Mutating a minibinder against a carrier domain

The binder covers a mostly helical face of its target, a carrier domain-containing protein from Desulfovibrionaceae. Leucine, isoleucine and valine side chains share this surface with a histidine, several charged residues and the neighbouring loops. Every structure and binding outcome here comes from computation, with no measurement behind it.

Target sequence: MEKIVNKILAEYAELGADFDNSTPFIELGGWDSLKHVRFILDLEKELKIRMTPEQLIACTSVENTISAIKL

Starting minibinder, 74 residues: MSEIERILEKAKEVKRKNSDDSELSAIIGLLIRFLEALENGSARPEVERETKFYRRFFKQFRELLEEILEEAEQ

Folding the sequences together gives this model.
């Protein structure tokens, strides 16, 4: 799960040496609303899921995203 | 009818009219889902942290959707 989330995230942001799973996406350089939308779409396609409204708004960091999509 | 509700209604119509463009439909669909989730969640204290995160994006999400809708109707 974490590897998949980080793989998709790397397409839209550079994950430096100081990055960890708790870093809010908004703190990543150049993160914007279009990147956020594309990130979620790619994640839903890769995992073959459709997030609930609560899950959607919880995706604010890698850690929070993993927690939101656990079964 | 509020401004956000009017924008969301138009977005649903444009999404339906462009269902053959899977990428455009997916982007419009997710923006609708985000805006509806933020509208419903903004009053609940259990999502305050998430609401704070998205407060910076809420205007951007709306503006992005409006831009897409205008281009889709050209």
């Amino acid at each position: 799960m974490e590897k998949i989330v980080n793989k998709i995230l790397a397409e839209y942001a550079e994950l430096g040496a100081d990055f960890d799973n708790s870093t809010p996406f908004i703190e990543l350089g150049g993160w914007d609303s279009l990147k956020h939308v594309r990130f979620i779409l790619d994640l839903e396609k890769e995992l073959k899921i459709r997030m609930t409204p609560e899950q959607l708004i919880a995706c604010t960091s890698v850690e929070n995203t993993i927690s939101a999509i656990k079964l | 009818m509020s401004e956000i509700e009017r924008i969301l209604e138009k977005a649903k119509e444009v999404k339906r009219k462009n269902s053959d463009d899977s990428e455009l439909s997916a982007i419009i669909g997710l923006l609708i889902r985000f805006l509806e989730a933020l509208e419903n969640g903004s009053a609940r204290p259990e999502v305050e942290r998430e609401t704070k995160f998205y407060r910076r994006f809420f205007k951007q999400f709306r503006e992005l959707l409006e831009e897409i809708l205008e281009e889709a109707e050209q």

Each mutant is made from the running best, initially the starting design, and compared with it. Mutations are always in the binder, and target residues are marked as such.

Does F34A+L64P reduce binding to the target? Prediction: yes, it reduces it. F34, in binder helix 2, lies against target H36, I40 and L56, whereas alanine only grazes L56. In helix 4, P64 meets target S33 instead of L34. The binder shifts, and its R44 loses a salt bridge to target E54. Either the missing ring or a helix-disrupting proline could be responsible.

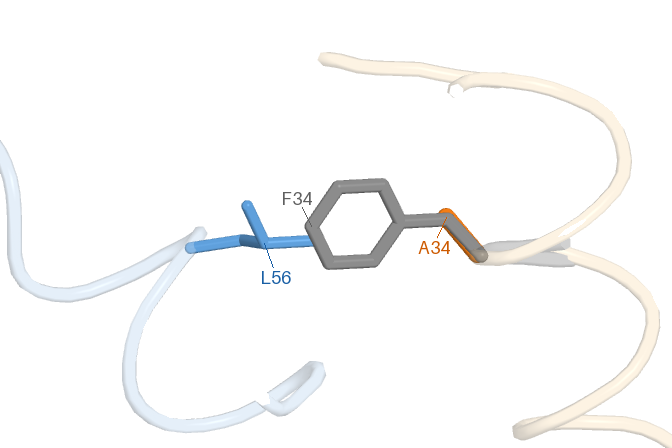
F34A near target L56, with the old binder laid onto the new pose; in close-ups the old side chain is gray, the new one orange and target residues blue. These views use one predicted model apiece and draw its polar contacts as dashes; the discussion ignores those that don't recur across predictions.

Is L30F+F53Y+F61V something I'd regret ordering? Prediction: probably; binding gets much worse. Beforehand, L30 nestles among target V37, I40, L41 and L56, F53 covers target P24, I26, H36 and T60, and F61 meets target S33 and V37. The mutant cannot be placed reliably, so crowding by the larger F30 is only one possible explanation.

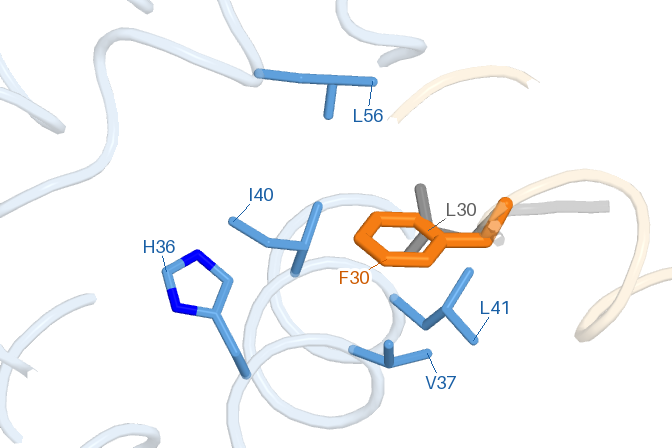
L30F with target H36, V37, I40, L41 and L56.

True or false: I27L+Q60S+I68L would boost the binder's affinity for the target. Prediction: true, affinity goes up. In helix 2, I27 only skims the surface, while leucine settles against target L34, V37 and L41. Loop residue 60 still hydrogen bonds to target S33, now through its own backbone, and position 68 makes no lasting contact either way. Better packing at 27 is a plausible cause, though it is not tested alone. This mutant becomes the running best.

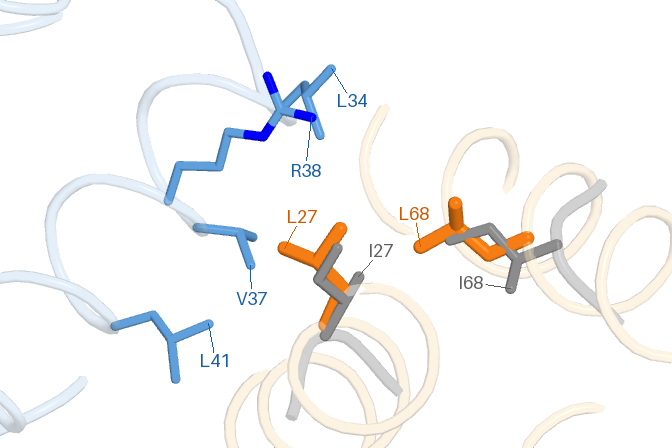
I27L and I68L, shown with target L34, V37, R38 and L41.

Does R33H reduce binding? Prediction: yes, it reduces it sharply. From helix 2, R33 forms a salt bridge with target E44, hydrogen bonds to the backbone of target M51 and lies along target R50 and L56. Histidine keeps only the L56 contact. Arginine's reach and charge appear to be worth more than any repulsion from target R50.

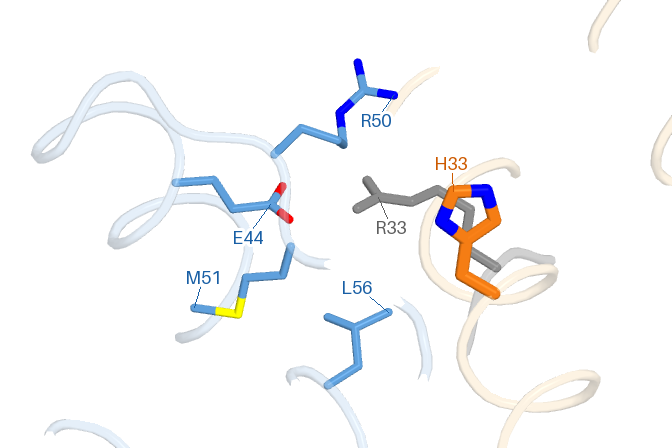
R33H with target E44, R50, M51 and L56.

Would I regret ordering E23M+A26I+L27V? Prediction: probably; binding gets worse. Along helix 2, M23 gives up the salt bridge from E23 to target R38, and I26 touches target L41 just as alanine does. The shorter V27 loses target L34 and hardly reaches V37 and L41. The losses at 23 and 27 may both contribute.

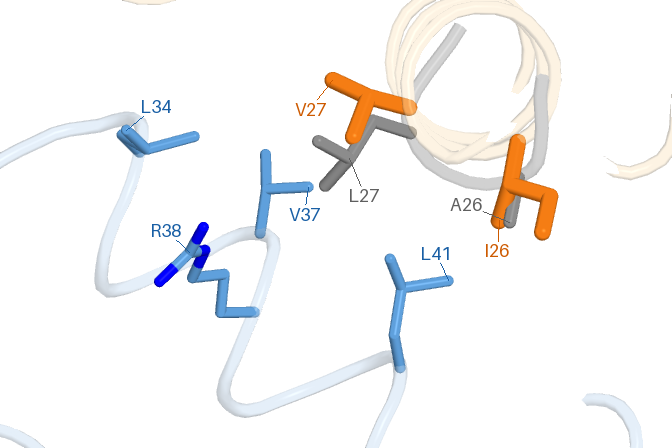
L27V and A26I beside target L34, V37, R38 and L41.

True or false: F57V+S60Q would boost affinity. Prediction: false; affinity goes down. The binder's loop residue F57 spreads over target I26, W31 and D32, but valine just brushes I26. Q60 fails to keep the hydrogen bond to target S33, and binder Y54 loses its bond to target H36. The loop probably benefits from a large ring, although the two mutations cannot be separated.

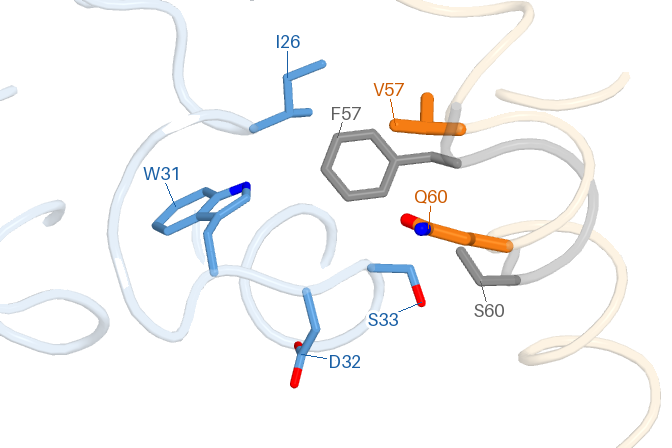
F57V and S60Q with target I26, W31, D32 and S33.

Does R33L weaken binding? Prediction: yes, severely. No dependable binding arrangement emerges. Leucine is hydrophobic like the stem of arginine, but it cannot form the salt bridge to target E44 or the hydrogen bond to target M51. Together with R33H, this suggests that the charged tip is what counts.

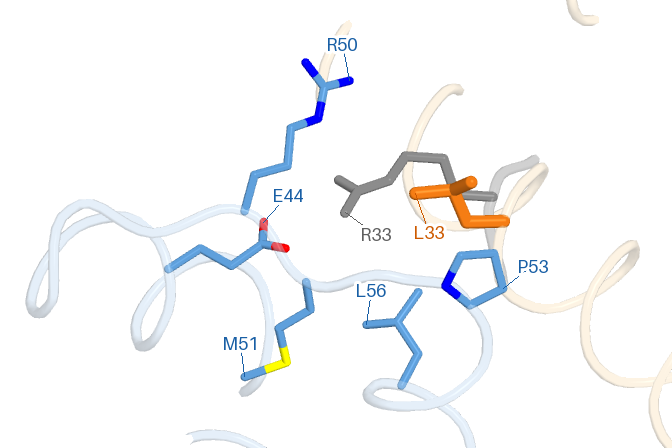
R33L with target E44, R50, M51, P53 and L56.

Is F34H+F57Q+S60T an order I'd regret? Prediction: probably; binding gets much worse. H34 keeps the contact of F34 with target L56 but loses target H36. Q57 leaves the patch at target I26, W31 and D32 and only grazes H36, while T60 touches target S33 without the earlier hydrogen bond. Swapping both phenylalanines for polar residues likely leaves the surface less well covered.

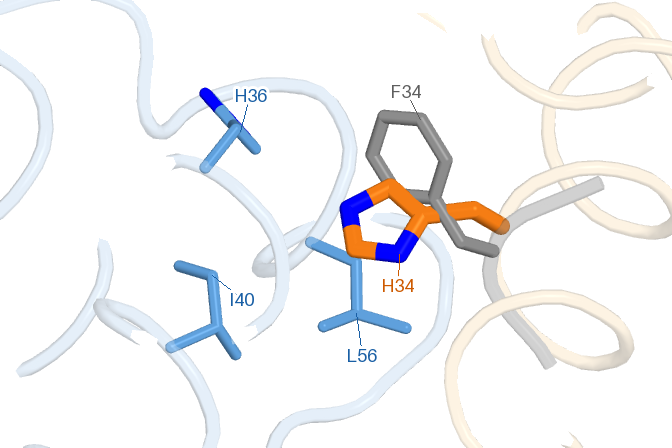
F34H near target H36, I40 and L56.

True or false: F53E+Y54G would raise affinity. Prediction: false; affinity falls. In helix 3, F53 rests on target P24, I26 and T60. Y54 lies against target H36, I57 and T60 and hydrogen bonds to H36 and the backbone of target C59. Each replacement makes only glancing contact with target I26, so lost aromatic packing is a likely cause, and glycine may also loosen the helix.

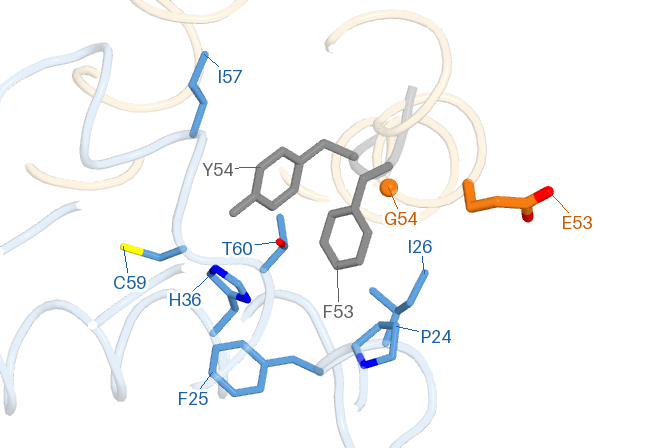
Y54G and F53E with target P24, I26, H36, I57, C59 and T60.

Does R33Y+V47Q+Y54F reduce binding? Prediction: yes, by a wide margin. Tyrosine removes the charge that pairs with target E44, glutamine puts a polar group where loop residue V47 meets target I57, and F54 lacks the hydroxyl for bonding to target H36. The modelled complex is too uncertain to show new contacts. The other substitutions at 33 suggest that losing arginine could be enough.

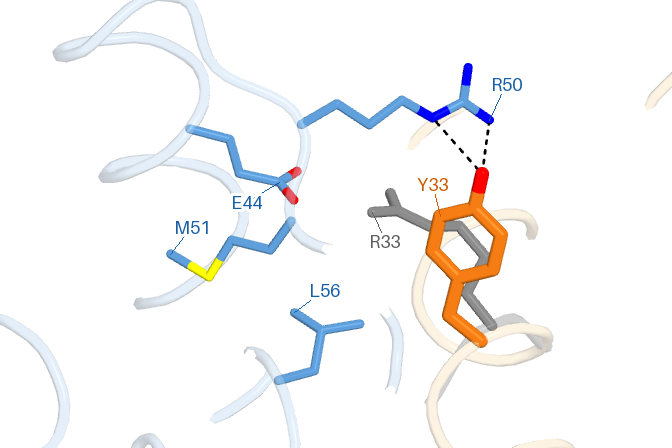
R33Y with target E44, R50, M51 and L56.

Is L8I+L31T something I'd regret ordering, binding-wise? Prediction: no, it improves binding. Position 8, in helix 1, has no persistent target contact before or after. In helix 2, T31 touches target V37 more lightly than leucine does. Elsewhere, L30 regains target L56, F53 gains target F25 and Y54 bonds to the backbone of target L56, although F61 loses target H36. A smaller residue at 31 may let its neighbours settle, but L8I could also contribute. Both mutations join the running best.

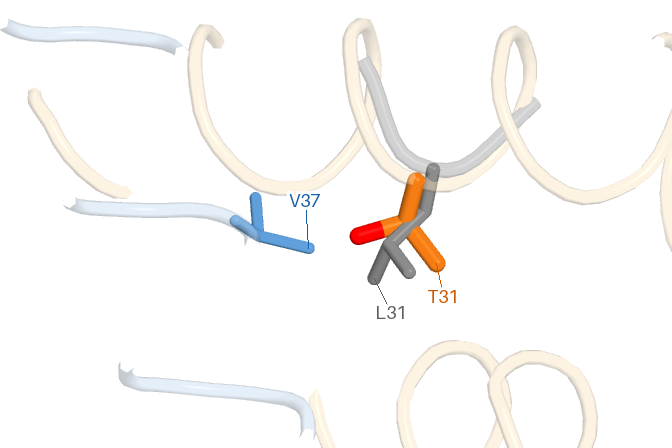
L31T beside target V37.

True or false: F53E alone would boost affinity. Prediction: false; affinity goes down. F53 now spans target P24, F25, I26, H36 and T60, of which glutamate retains just I26. Binder V47 and E50 also let go of target I57, and Y54 loses its hydrogen bond to target H36. The ring seems both to cover a largely nonpolar patch and to steady nearby contacts.

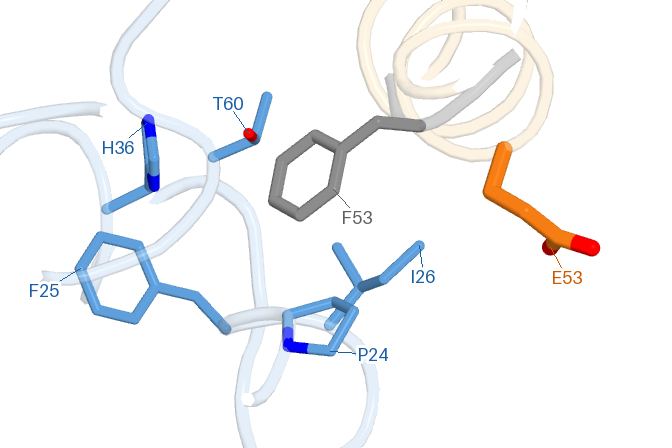
F53E with target P24, F25, I26, H36 and T60.

Does T31E reduce binding to the target? Prediction: yes, greatly. Glutamate makes fuller contact with target V37 than threonine does, but hydrogen bonds from Y54 to the target I57 backbone and from the K59 backbone to target S33 disappear. A charge against valine is probably costly. Since leucine also makes fuller contact, and the design improves in the mutant that replaces it, more contact here need not help.

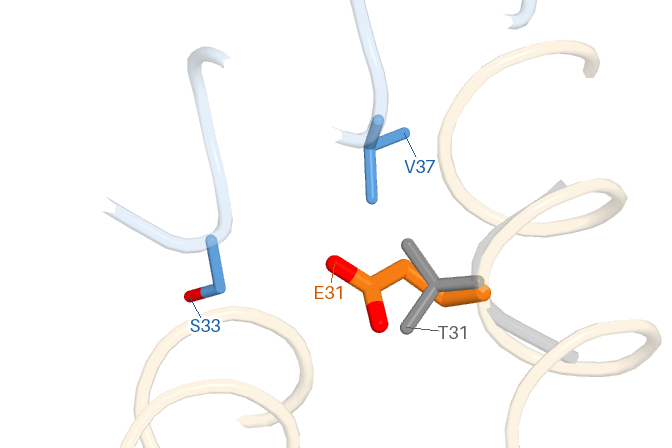
T31E near target S33 and V37.

Would I regret ordering L30N+E50R+F53R? Prediction: probably; binding gets far worse. N30 touches target V37 and bonds to its backbone, but abandons target I40, L41 and L56. In helix 3, R50 loses the contact of E50 with target I57, while R53 keeps target I26 and forms a salt bridge with target E27. The binder shifts and Y54 loses its hydrogen bonds. The new polar links apparently cannot make up for the lost packing.

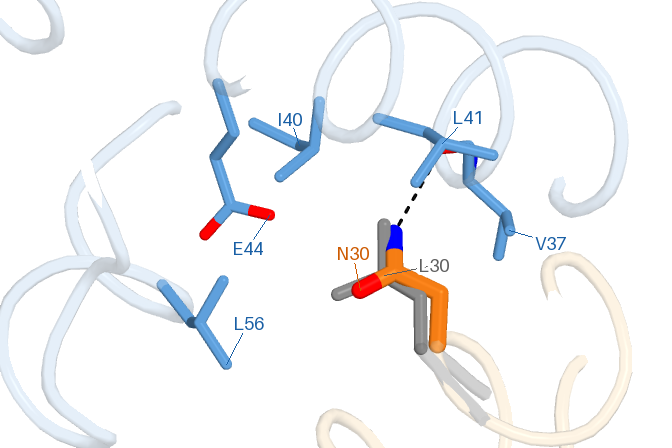
L30N with target V37, I40, L41, E44 and L56.

True or false: E23S+R56I would strengthen binding. Prediction: false; affinity drops. Serine loses the salt bridge to target R38, and I56, in helix 3, scarcely reaches target I26, on which arginine rests. Contacts from F53, F57 and K59 to target F25, H36 and S33, respectively, also go. As with E23M, removing the salt bridge accompanies a decline, but again in company with another change.

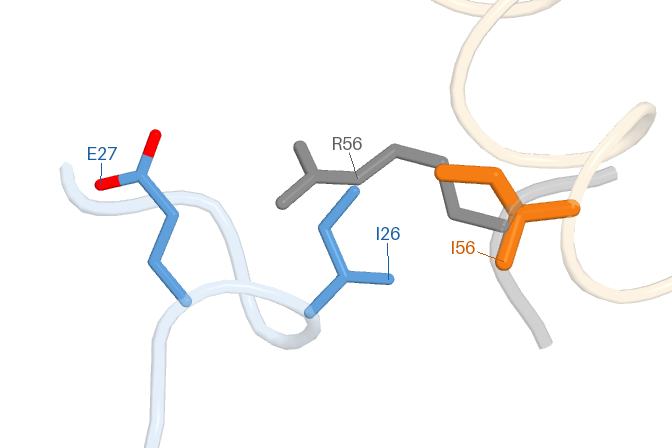
R56I beside target I26 and E27.

Does E23K+L30E+F61Y reduce binding? Prediction: yes, drastically. K23 puts a positive charge where glutamate pairs with target R38, E30 brings a negative one to the hydrophobic patch around target I40, and Y61 adds a hydroxyl to the ring by target S33 and V37. The charge changes look most suspect, but there is no trustworthy placement to check this against.

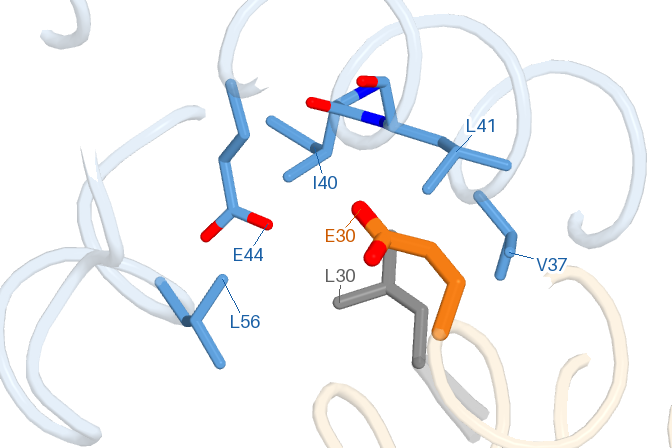
L30E, with the mutant laid onto the earlier design's pose, among target V37, I40, L41, E44 and L56.

Is L27M+A37G something I'd regret ordering? Prediction: probably; binding gets much worse. M27 trades leucine's contact with target L34 for target V37, R38 and L41. A37 sits against target P53, whereas glycine only skims P53 and I57. These contacts hardly explain so large a drop; glycine may destabilize helix 2.

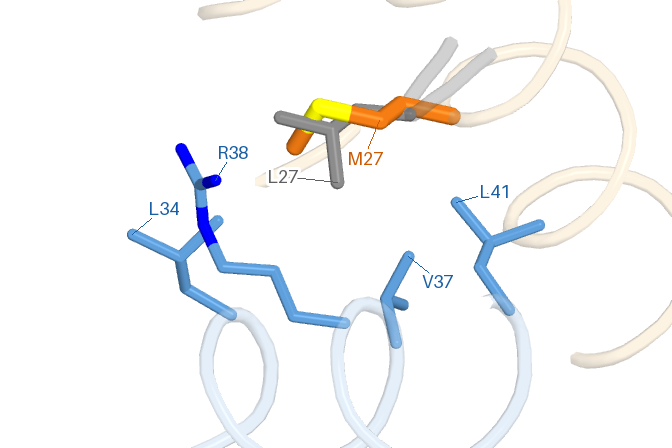
L27M with target L34, V37, R38 and L41.

True or false: G41L would boost the binder's affinity. Prediction: true, affinity goes up. G41, in helix 2, has no stable contact with the target, while leucine reaches target P53, E54 and I57. Binder L27 loses target L34, but the newly covered surface appears to outweigh that, and leucine also suits a helix better than glycine. This mutation is kept.

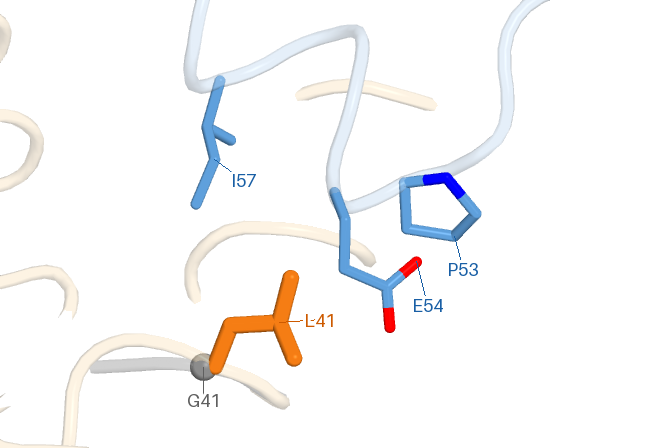
G41L with target P53, E54 and I57.

The best design overall carries L8I+I27L+L31T+G41L+Q60S+I68L. It is predicted to bind far better than the starting design, and its interface is modelled with confidence.

Final sequence: MSEIERIIEKAKEVKRKNSDDSELSALIGLTIRFLEALENLSARPEVERETKFYRRFFKSFRELLEELLEEAEQ

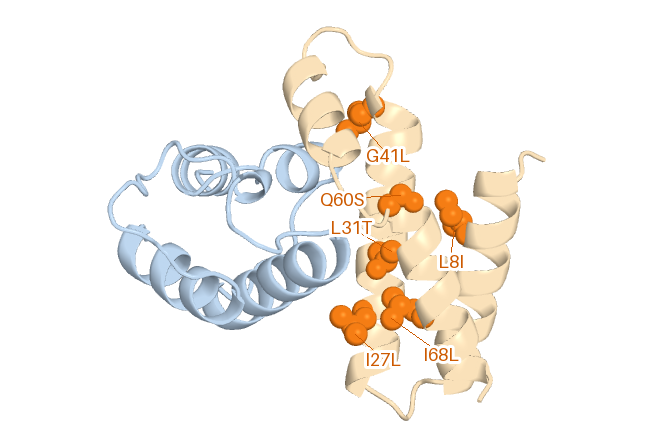
The whole final complex, with the target pale blue, the binder pale orange and side chains that differ from the start as orange spheres.

Against this target, the predictions favor broad hydrophobic contact secured by well-placed polar groups. On binder helix 2, they favor leucine at 30 for target V37, I40, L41 and L56, phenylalanine at 34 beside target H36, and leucine at 41 over target P53 and I57. Arginine at 33 supplies the links to target E44 and M51. On helix 3 and the following loop, they favor aromatic rings: F53 and F57 around target I26, and Y54 hydrogen bonding to target H36. Single mutations support R33, L41 and F53 directly, along with threonine over glutamate at 31. The remaining preferences, including L27, A37 and an acidic residue at 23 facing target R38, rest on combined mutations and are less certain.

The predictions argue against replacing R33, placing charges at binder positions 30, 31 or 53, and shrinking the interface aromatics. More tentatively, they also disfavor introducing glycine or proline into the helices that touch the target.